A binder at this site has to handle two kinds of chemistry along one exposed helix. One end carries a histidine and a cluster of acidic side chains, while the rest is mostly small or nonpolar residues. The target is an Lsr2 family protein from Brevibacterium, and the binder is an antibody Fv. All structures and changes in binding here are computed, not measured.

Target: MARALIESIADDLDGTPITSDDEGRSLRFTLDRVTYEIDLTHDHIDELATALQPFIAVARKRRVASSRQPRSHRDKEQLDAIRRWAREAGYEVSDHGRIPQAVEDAYSKAH

Starting Fv: VH: EVTLKESGPALVKPTQTLTLTCTFSGFSLSTFLLGVGWIRQPPGKALEWLANIRYSNNKYYNPSLKNRLTISKDTSKNQVVLTMTNMDPVDTATYYCARIYLTVIDVWGQGTMVTVSS VL: DIQMTQSPSSLSASVGDRVTITCLASEDIYLNLAWYQQKPGKAPKLLIYAANQLASGVPSRFSGSGSGTDYTLTISSLQPEDFATYYCQQDYSKVWTFGGGTKVEIK

The predicted pose of the binder on its target:
Amino acid sequence: MARALIESIADDLDGTPITSDDEGRSLRFTLDRVTYEIDLTHDHIDELATALQPFIAVARKRRVASSRQPRSHRDKEQLDAIRRWAREAGYEVSDHGRIPQAVEDAYSKAH
Amino acid sequence: EVTLKESGPALVKPTQTLTLTCTFSGFSLSTFLLGVGWIRQPPGKALEWLANIRYSNNKYYNPSLKNRLTISKDTSKNQVVLTMTNMDPVDTATYYCARIYLTVIDVWGQGTMVTVSS
Amino acid sequence: DIQMTQSPSSLSASVGDRVTITCLASEDIYLNLAWYQQKPGKAPKLLIYAANQLASGVPSRFSGSGSGTDYTLTISSLQPEDFATYYCQQDYSKVWTFGGGTKVEIK
């Protein structure tokens, strides 16, 4: 069976095709706890940035992500393995929740 | 440290084309929401905005000068170039390049004086 | 084009004085206003953006206020190093415009 999947995006405001990074891109923005994704031409990105400037100017910038690539999801079994190793290595870790970055870094070096 | 420096001729004859280069360091013009702009100031007069170029390659021109101005960038060289055609003695000014974040001019170059005379 | 009318065009004041400079836009600019300081023979320097936000490293004696069409730069206690020309600029429209400047002379 032939596959005709062509990944393309269009400006969500007016439907203008976006076929390369020179024409536009996808953006994410968060309002309170809801994250939205929108596809925009560069003209519309500039309009959005201008509309947001007075609010950005008075807001307190929060750190969101490191410069590293996003981490992939891990299953429960992998996280439990990291916790077991960390306890044996002398780290203090909980039975659930997020694993501290220092523990993850140490695990990666040892394995 | 962010710095910008203008280079080009100090003297241009009427009708000639002026080409100015802005060489900058401490940032990349590939960075989201950054831009570089050109502003001029005739001796003893107010500042006048000329053109902006964005990280996206979007370009904005002062409409009173639009037919005379061309702005371009070379991101790999950290350079922005302004070309202004049909120079006239009234175009005698100090020309500044500057960094723009969102809509704010936050860092200025030192400026270069361009005199247009016979 | 949005016209920016700045006043006064010049003023003289003593060290320690409170100085105010006004900037009127021909239409609403919704806090999209910057103030610059320019000393003789030097490039402009950003003082205030978004009408009332101090740029990094700017002394707290500088402040900005206003809304709509009417904006003000205040120097609460003038210092000798504040001798300069001050410009307002709107960054609301696609066509940026500057005020005519205010020269501050210190007695």
């Amino acid at each position: 069976m032939a596959r005709a999947l062509i990944e393309s995006i269009a400006d969500d405001l007016d439907g203008t095709p976006i076929t390369s990074d020179d024409e536009g891109r996808s953006l994410r923005f968060t309002l309170d706890r809801v994250t939205y994704e929108i596809d925009l031409t560069h003209d519309h990105i500039d309009e959005l940035a201008t509309a947001l400037q007075p609010f950005i100017a008075v807001a307190r910038k929060r750190r969101v992500a490191s410069s590293r690539q996003p981490r992939s999801h891990r299953d429960k079994e992998q996280l439990d393995a990291i916790r077991r190793w960390a306890r044996e290595a002398g780290y203090e870790v909980s039975d659930h929740g997020r694993i501290p970055q220092a523990v993850e870094d140490a695990y990666s070096k040892a394995h | 440290e962010v710095t910008l420096k203008e280079s080009g001729p100090a003297l241009v004859k009427p009708t000639q084309t002026l080409t100015l280069t802005c060489t900058f360091s401490g940032f990349s013009l590939s960075t989201f929401l950054l831009g570089v702009g050109w502003i001029r100031q005739p001796p003893g007069k107010a500042l006048e905005w000329l053109a902006n170029i964005r990280y996206s390659n979007n370009k904005y021109y002062n409409p009173s000068l639009k037919n005379r101005l061309t702005i371009s960038k070379d991101t790999s060289k950290n350079q922005v170039v302004l070309t202004m055609t049909n120079m006239d003695p009234v175009d005698t000014a100090t020309y500044y390049c500057a960094r723009i974040y969102l809509t704010v001019i936050d860092v200025w170059g030192q400026g270069t004086m361009v005199t247009v005379s016979s | 084009d949005i016209q920016m009318t700045q006043s006064p065009s010049s003023l003289s004041a003593s060290v320690g004085d409170r100085v105010t400079i006004t900037c009127l836009a021909s239409e609403d600019i919704y806090l999209n206003l910057a103030w610059y300081q320019q000393k003789p023979g030097k490039a402009p320097k950003l003082l205030i953006y978004a009408a009332n936000q101090l740029a990094s490293g700017v002394p707290s004696r500088f402040s900005g206020s206003g809304s709509g069409t009417d904006y003000t730069l205040t120097i609460s206690s003038l210092q000798p190093e504040d001798f300069a020309t001050y410009y307002c600029q709107q960054d609301y429209s696609k066509v940026w415009t500057f005020g005519g400047g205010t020269k501050v002379e210190i007695k």

Numbering is sequential along each chain. Antibody residues are marked HC (heavy chain) or LC (light chain), and unmarked residues belong to the target.

At the start, HC Phe32 rests against Arg25, Leu27 and Ile45. HC Asn58 hydrogen bonds to Asp43, Asp46 and the backbone of His42, and HC Tyr60 also bonds to Asp46. The light chain covers the far end of the helix. Each variant is built from the best design so far, the baseline, and compared with it.

## Variant 1: HC Thr103Met

With HC Thr103Met in place, the binder is predicted to outbind the baseline. In CDR-H3, the threonine touches only Thr50, while methionine spans Asp46 and Thr50. LC Leu31 also meets Pro54, and LC Tyr92 meets Thr50. The longer, flexible side chain probably fits the helix surface better. The mutation is kept.

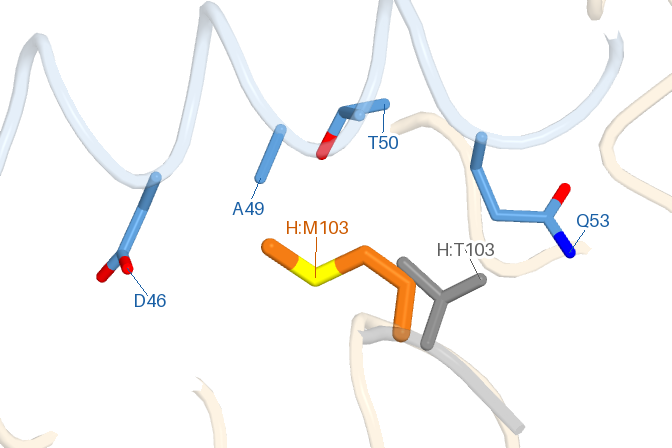
HC Thr103Met, with the old side chain in gray, the new one in orange, and target Asp46, Ala49, Thr50 and Gln53 in blue. Here and below, any dashes link polar atoms that lie close in one sampled model; only those that persist from model to model count as bonds in the text.

## Variant 2: LC Tyr92Arg

In silico, the LC Tyr92Arg variant's affinity is on par with the baseline's. The CDR-L3 tyrosine lies against Thr50, whereas arginine only grazes Thr50 and Ala51. The ring's contact seems to count for little, but with nothing gained, tyrosine stays.

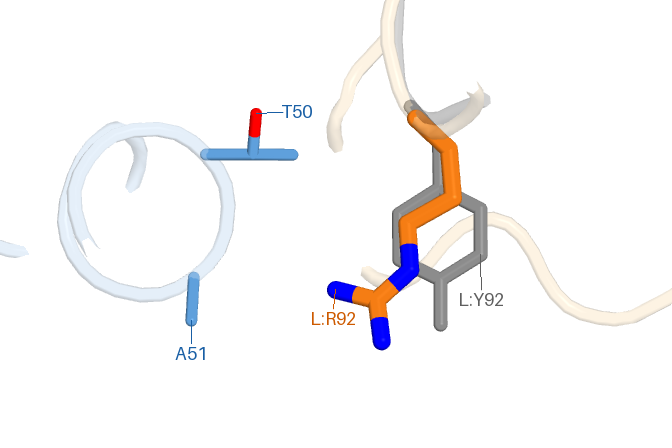
LC Tyr92Arg beside target Thr50 and Ala51.

## Variant 3: HC Ser56His

The modelled interaction made by the HC Ser56His variant loses strength against the baseline. Either side chain at this CDR-H2 position touches His42. However, the hydrogen bond to Asp43 passes from HC Asn58 to HC Tyr60, and LC Tyr92 leaves Thr50. The added bulk may disturb the neighbouring polar network.

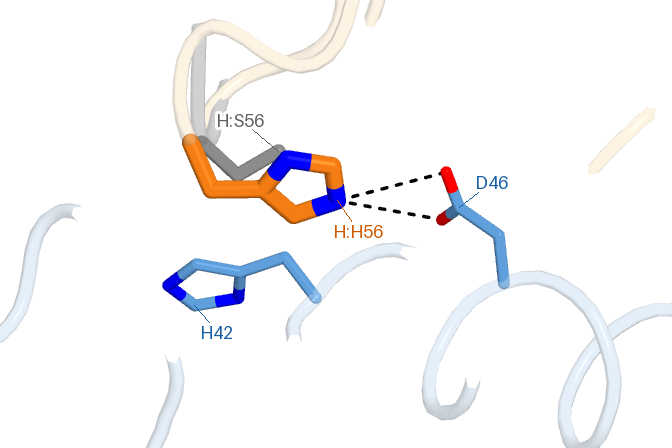
HC Ser56His with target His42 and Asp46.

## Variant 4: HC Ser56Tyr

With HC Ser56Tyr, the design is expected to rank below the baseline as a binder. Tyrosine keeps the His42 contact, and Asp43 again trades HC Asn58 for HC Tyr60. Two different rings produce the same rearrangement, suggesting that this spot suits a small residue. Serine remains.

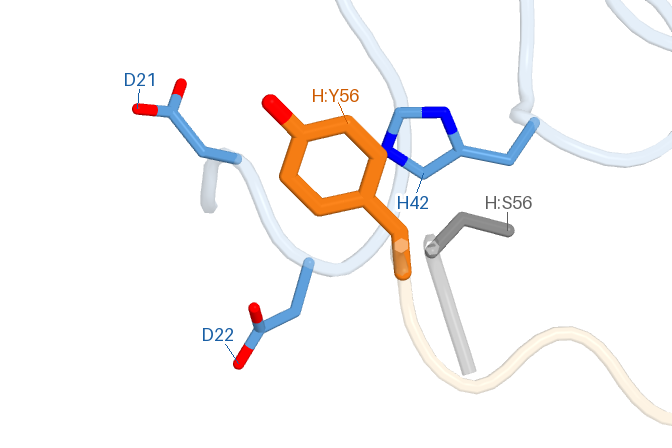
HC Ser56Tyr near target Asp21, Asp22 and His42, with the old binder laid onto the new pose.

## Variant 5: HC Leu34Met/Arg54Phe

HC Leu34Met/Arg54Phe yields a binder predicted to grip the target more firmly than the baseline. Neither residue at HC 34 makes a lasting contact with the target. At HC 54, arginine's salt bridge to Asp46 gives way to a glancing touch from phenylalanine.

Elsewhere, HC Leu33 and HC Met103 settle onto Ala49 and LC Asn32 reaches Pro54, while HC Leu102 eases off Gln53 and Ile56 and HC Met103 leaves Thr50. An exposed salt bridge competes with water, so the new packing may outweigh it, though neither mutation can be credited alone. Both carry forward.

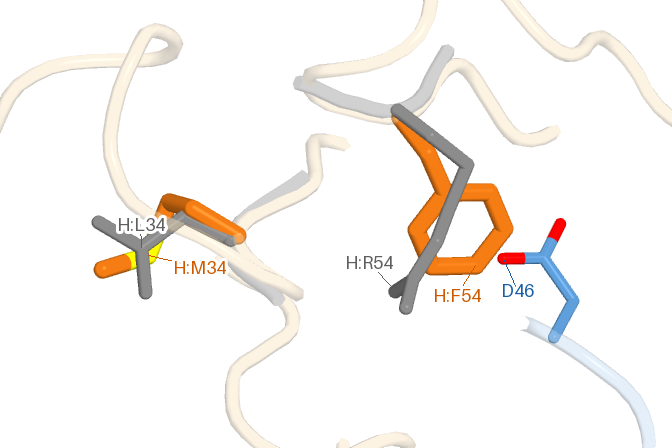
HC Leu34Met/Arg54Phe with target Asp46.

## Variant 6: HC Met103Thr

For the HC Met103Thr variant, computed binding is worse than the baseline's. Restoring threonine exchanges the Ala49 contact for Thr50. HC Phe32 gains contact with Arg25, but HC Val104 loses Gln53, LC Ala50 loses Pro54 and LC Lys94 loses Glu47. Methionine seems to help seat both chains, and it stays.

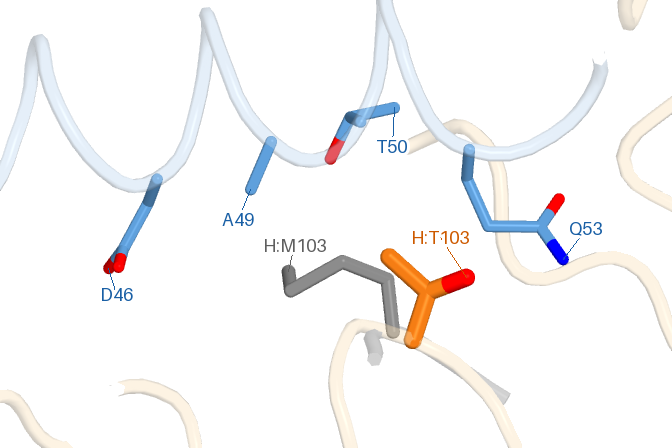
HC Met103Thr among target Asp46, Ala49, Thr50 and Gln53.

## Variant 7: HC Val104Asn

With HC Val104Asn in place, the binder appears to match the baseline in predicted affinity. The CDR-H3 valine sits against Gln53, which asparagine merely brushes, and LC Asn32 and LC Ala50 both lose Pro54. The contacts don't explain why these losses are tolerated. Valine is retained.

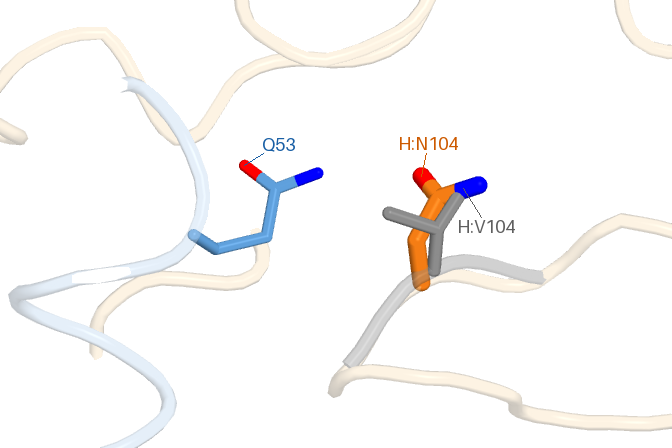
HC Val104Asn next to target Gln53.

## Variant 8: HC Leu33Gly

In silico, the HC Leu33Gly variant's affinity declines relative to the baseline. Leucine covers Ala49 from CDR-H1, while glycine has no consistent contact, although HC Leu102 regains Ile56. Removing the side chain probably sacrifices nonpolar packing and may loosen the loop. Leucine stays.

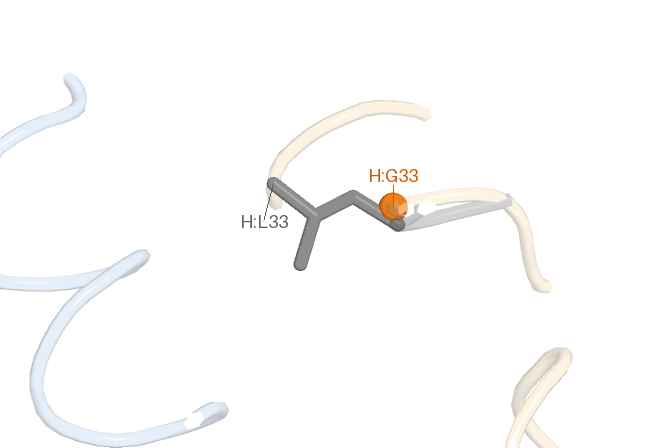
HC Leu33Gly, with the old binder laid onto the new pose and no target residue close enough to draw.

## Variant 9: LC Asn52Ile

The modelled interaction made by the LC Asn52Ile variant gains strength over the baseline. The CDR-L2 asparagine has no regular partner on the target, but isoleucine reaches Val58, taking over that contact from LC Gln53. A branched hydrocarbon is plausibly a better neighbour for valine than a polar amide is. This becomes the baseline.

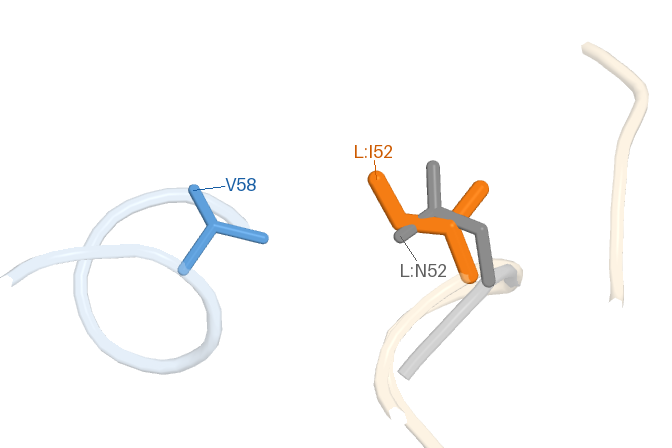
LC Asn52Ile beside target Val58.

## Variant 10: LC Leu31Phe

With LC Leu31Phe, the design is expected to rank alongside the baseline as a binder. Both side chains lean on Pro54 from CDR-L1. Aromatic rings often pair well with proline, but leucine apparently supplies enough nonpolar surface already, and it is kept.

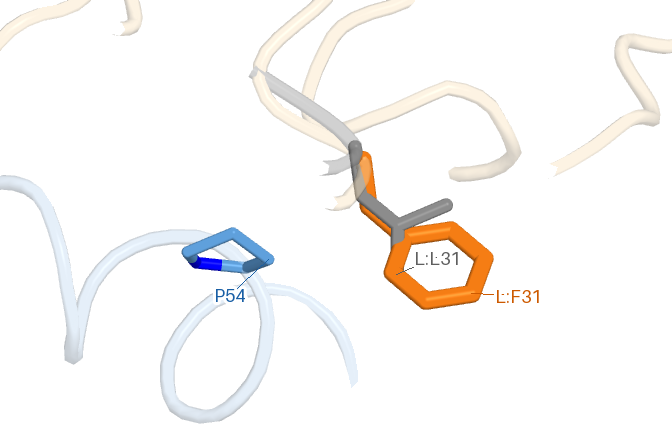
LC Leu31Phe beside target Pro54.

## Variant 11: HC Phe32Ser/Phe54Val

HC Phe32Ser/Phe54Val yields a binder predicted to grip the target far less firmly than the baseline. The complex cannot be modelled reliably, so its new contacts are unknown. Beforehand, HC Phe32 bridges Arg25 and Leu27 on a strand and Ile45 on the helix, while HC Phe54 only skims Asp46. That makes the loss of HC Phe32 the likelier cause, but the paired change cannot prove it. Both rings stay.

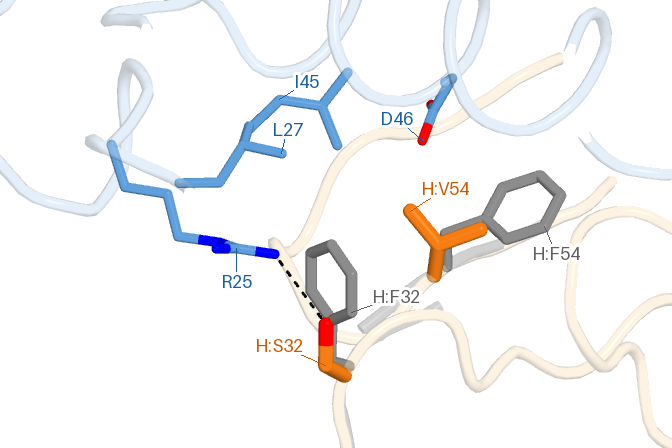
HC Phe32Ser/Phe54Val with target Arg25, Leu27, Ile45 and Asp46.

## Variant 12: HC Met103Thr, with LC Ile52 present

For HC Met103Thr on the updated baseline, computed binding is again worse. This time threonine keeps methionine's Ala49 contact and adds Thr50, and HC Leu102 gains Gln53. These contacts don't account for the decline, a reminder that touching more residues need not mean a better fit. Methionine remains.

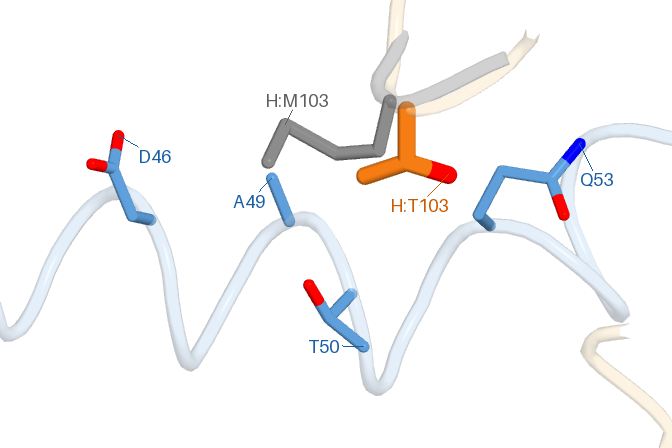
HC Met103Thr with target Asp46, Ala49, Thr50 and Gln53.

## Variant 13: HC Val104Ser/LC Asn32Asp

With HC Val104Ser/LC Asn32Asp in place, the binder is predicted to underperform the baseline. Serine retains little of valine's contact with Gln53, aspartate sits on Pro54 as asparagine does, and HC Met103 adds Thr50. Variant 7 tolerates a similar retreat from Gln53, so placing a charge against proline may be the cost, though serine could also contribute. Neither mutation is kept.

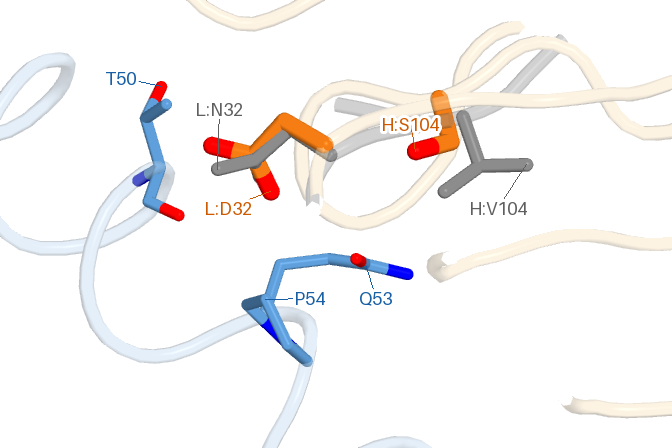
HC Val104Ser/LC Asn32Asp near target Thr50, Gln53 and Pro54.

## Variant 14: HC Leu102Asp

In silico, the HC Leu102Asp variant's affinity falls far below the baseline's. Both side chains make only faint contact with Gln53 and Ile56, yet the antibody shifts on the target. A carboxylate may be costly to shield from water here, or it may reshape CDR-H3. Leucine stays.

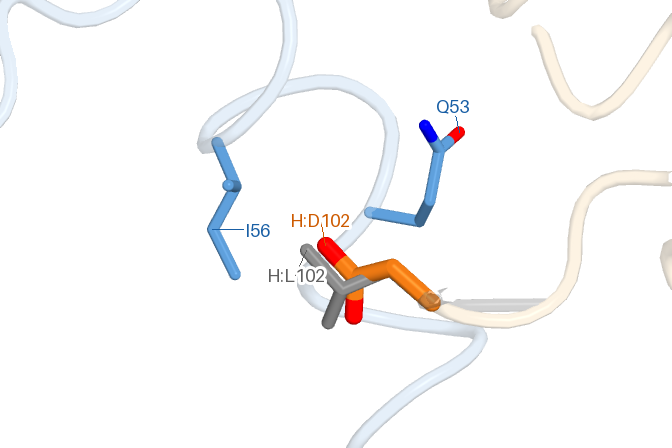
HC Leu102Asp with target Gln53 and Ile56.

## Variant 15: HC Met103Gly

The modelled interaction made by the HC Met103Gly variant loses strength against the baseline. Methionine's contact with Ala49 disappears, and glycine offers nothing in its place. Together with the threonine variants, this suggests that the position benefits from a long nonpolar side chain. Methionine is retained.

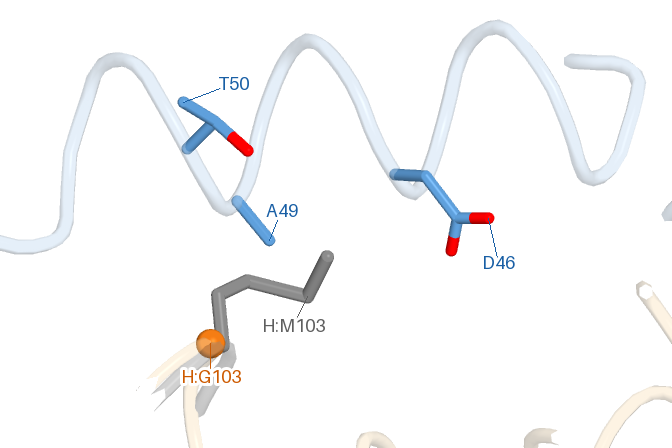
HC Met103Gly near target Asp46, Ala49 and Thr50.

## What this target wants

The best design is variant 9, carrying HC Leu34Met/Arg54Phe/Thr103Met and LC Asn52Ile. It is predicted to bind far better than the start, with moderate confidence in the modelled interface.

Final Fv: VH: EVTLKESGPALVKPTQTLTLTCTFSGFSLSTFLMGVGWIRQPPGKALEWLANIFYSNNKYYNPSLKNRLTISKDTSKNQVVLTMTNMDPVDTATYYCARIYLMVIDVWGQGTMVTVSS VL: DIQMTQSPSSLSASVGDRVTITCLASEDIYLNLAWYQQKPGKAPKLLIYAAIQLASGVPSRFSGSGSGTDYTLTISSLQPEDFATYYCQQDYSKVWTFGGGTKVEIK

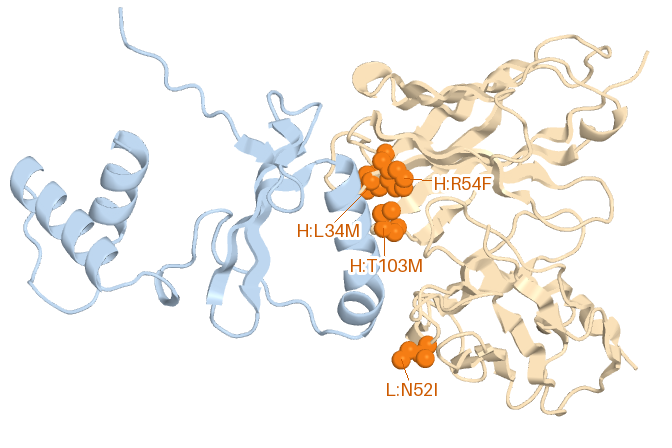
The final complex, with the target in pale blue, the binder in pale orange and side chains that differ from the start as orange spheres.

The predictions favor nonpolar cover along the helix: HC Leu33 and HC Met103 over Ala49, leucine or phenylalanine at LC 31 against Pro54, and LC Ile52 on Val58. They also support keeping the HC Phe32 ring between strand and helix, and HC Met34 with HC Phe54, although that evidence comes from paired mutations.

At the acidic end, the favored design uses hydrogen bonds from HC Asn58 and HC Tyr60, a small serine at HC 56, and a salt bridge from LC Lys94 to Glu47. There is some latitude at LC 92, which accepts arginine, and at HC 104, which accepts asparagine.

The predictions argue against rings at HC 56, short side chains at HC 33 or HC 103, and shrinking HC Phe32 and HC Phe54 together. They also disfavor aspartate facing the uncharged part of the helix, strongly at HC 102 and possibly at LC 32.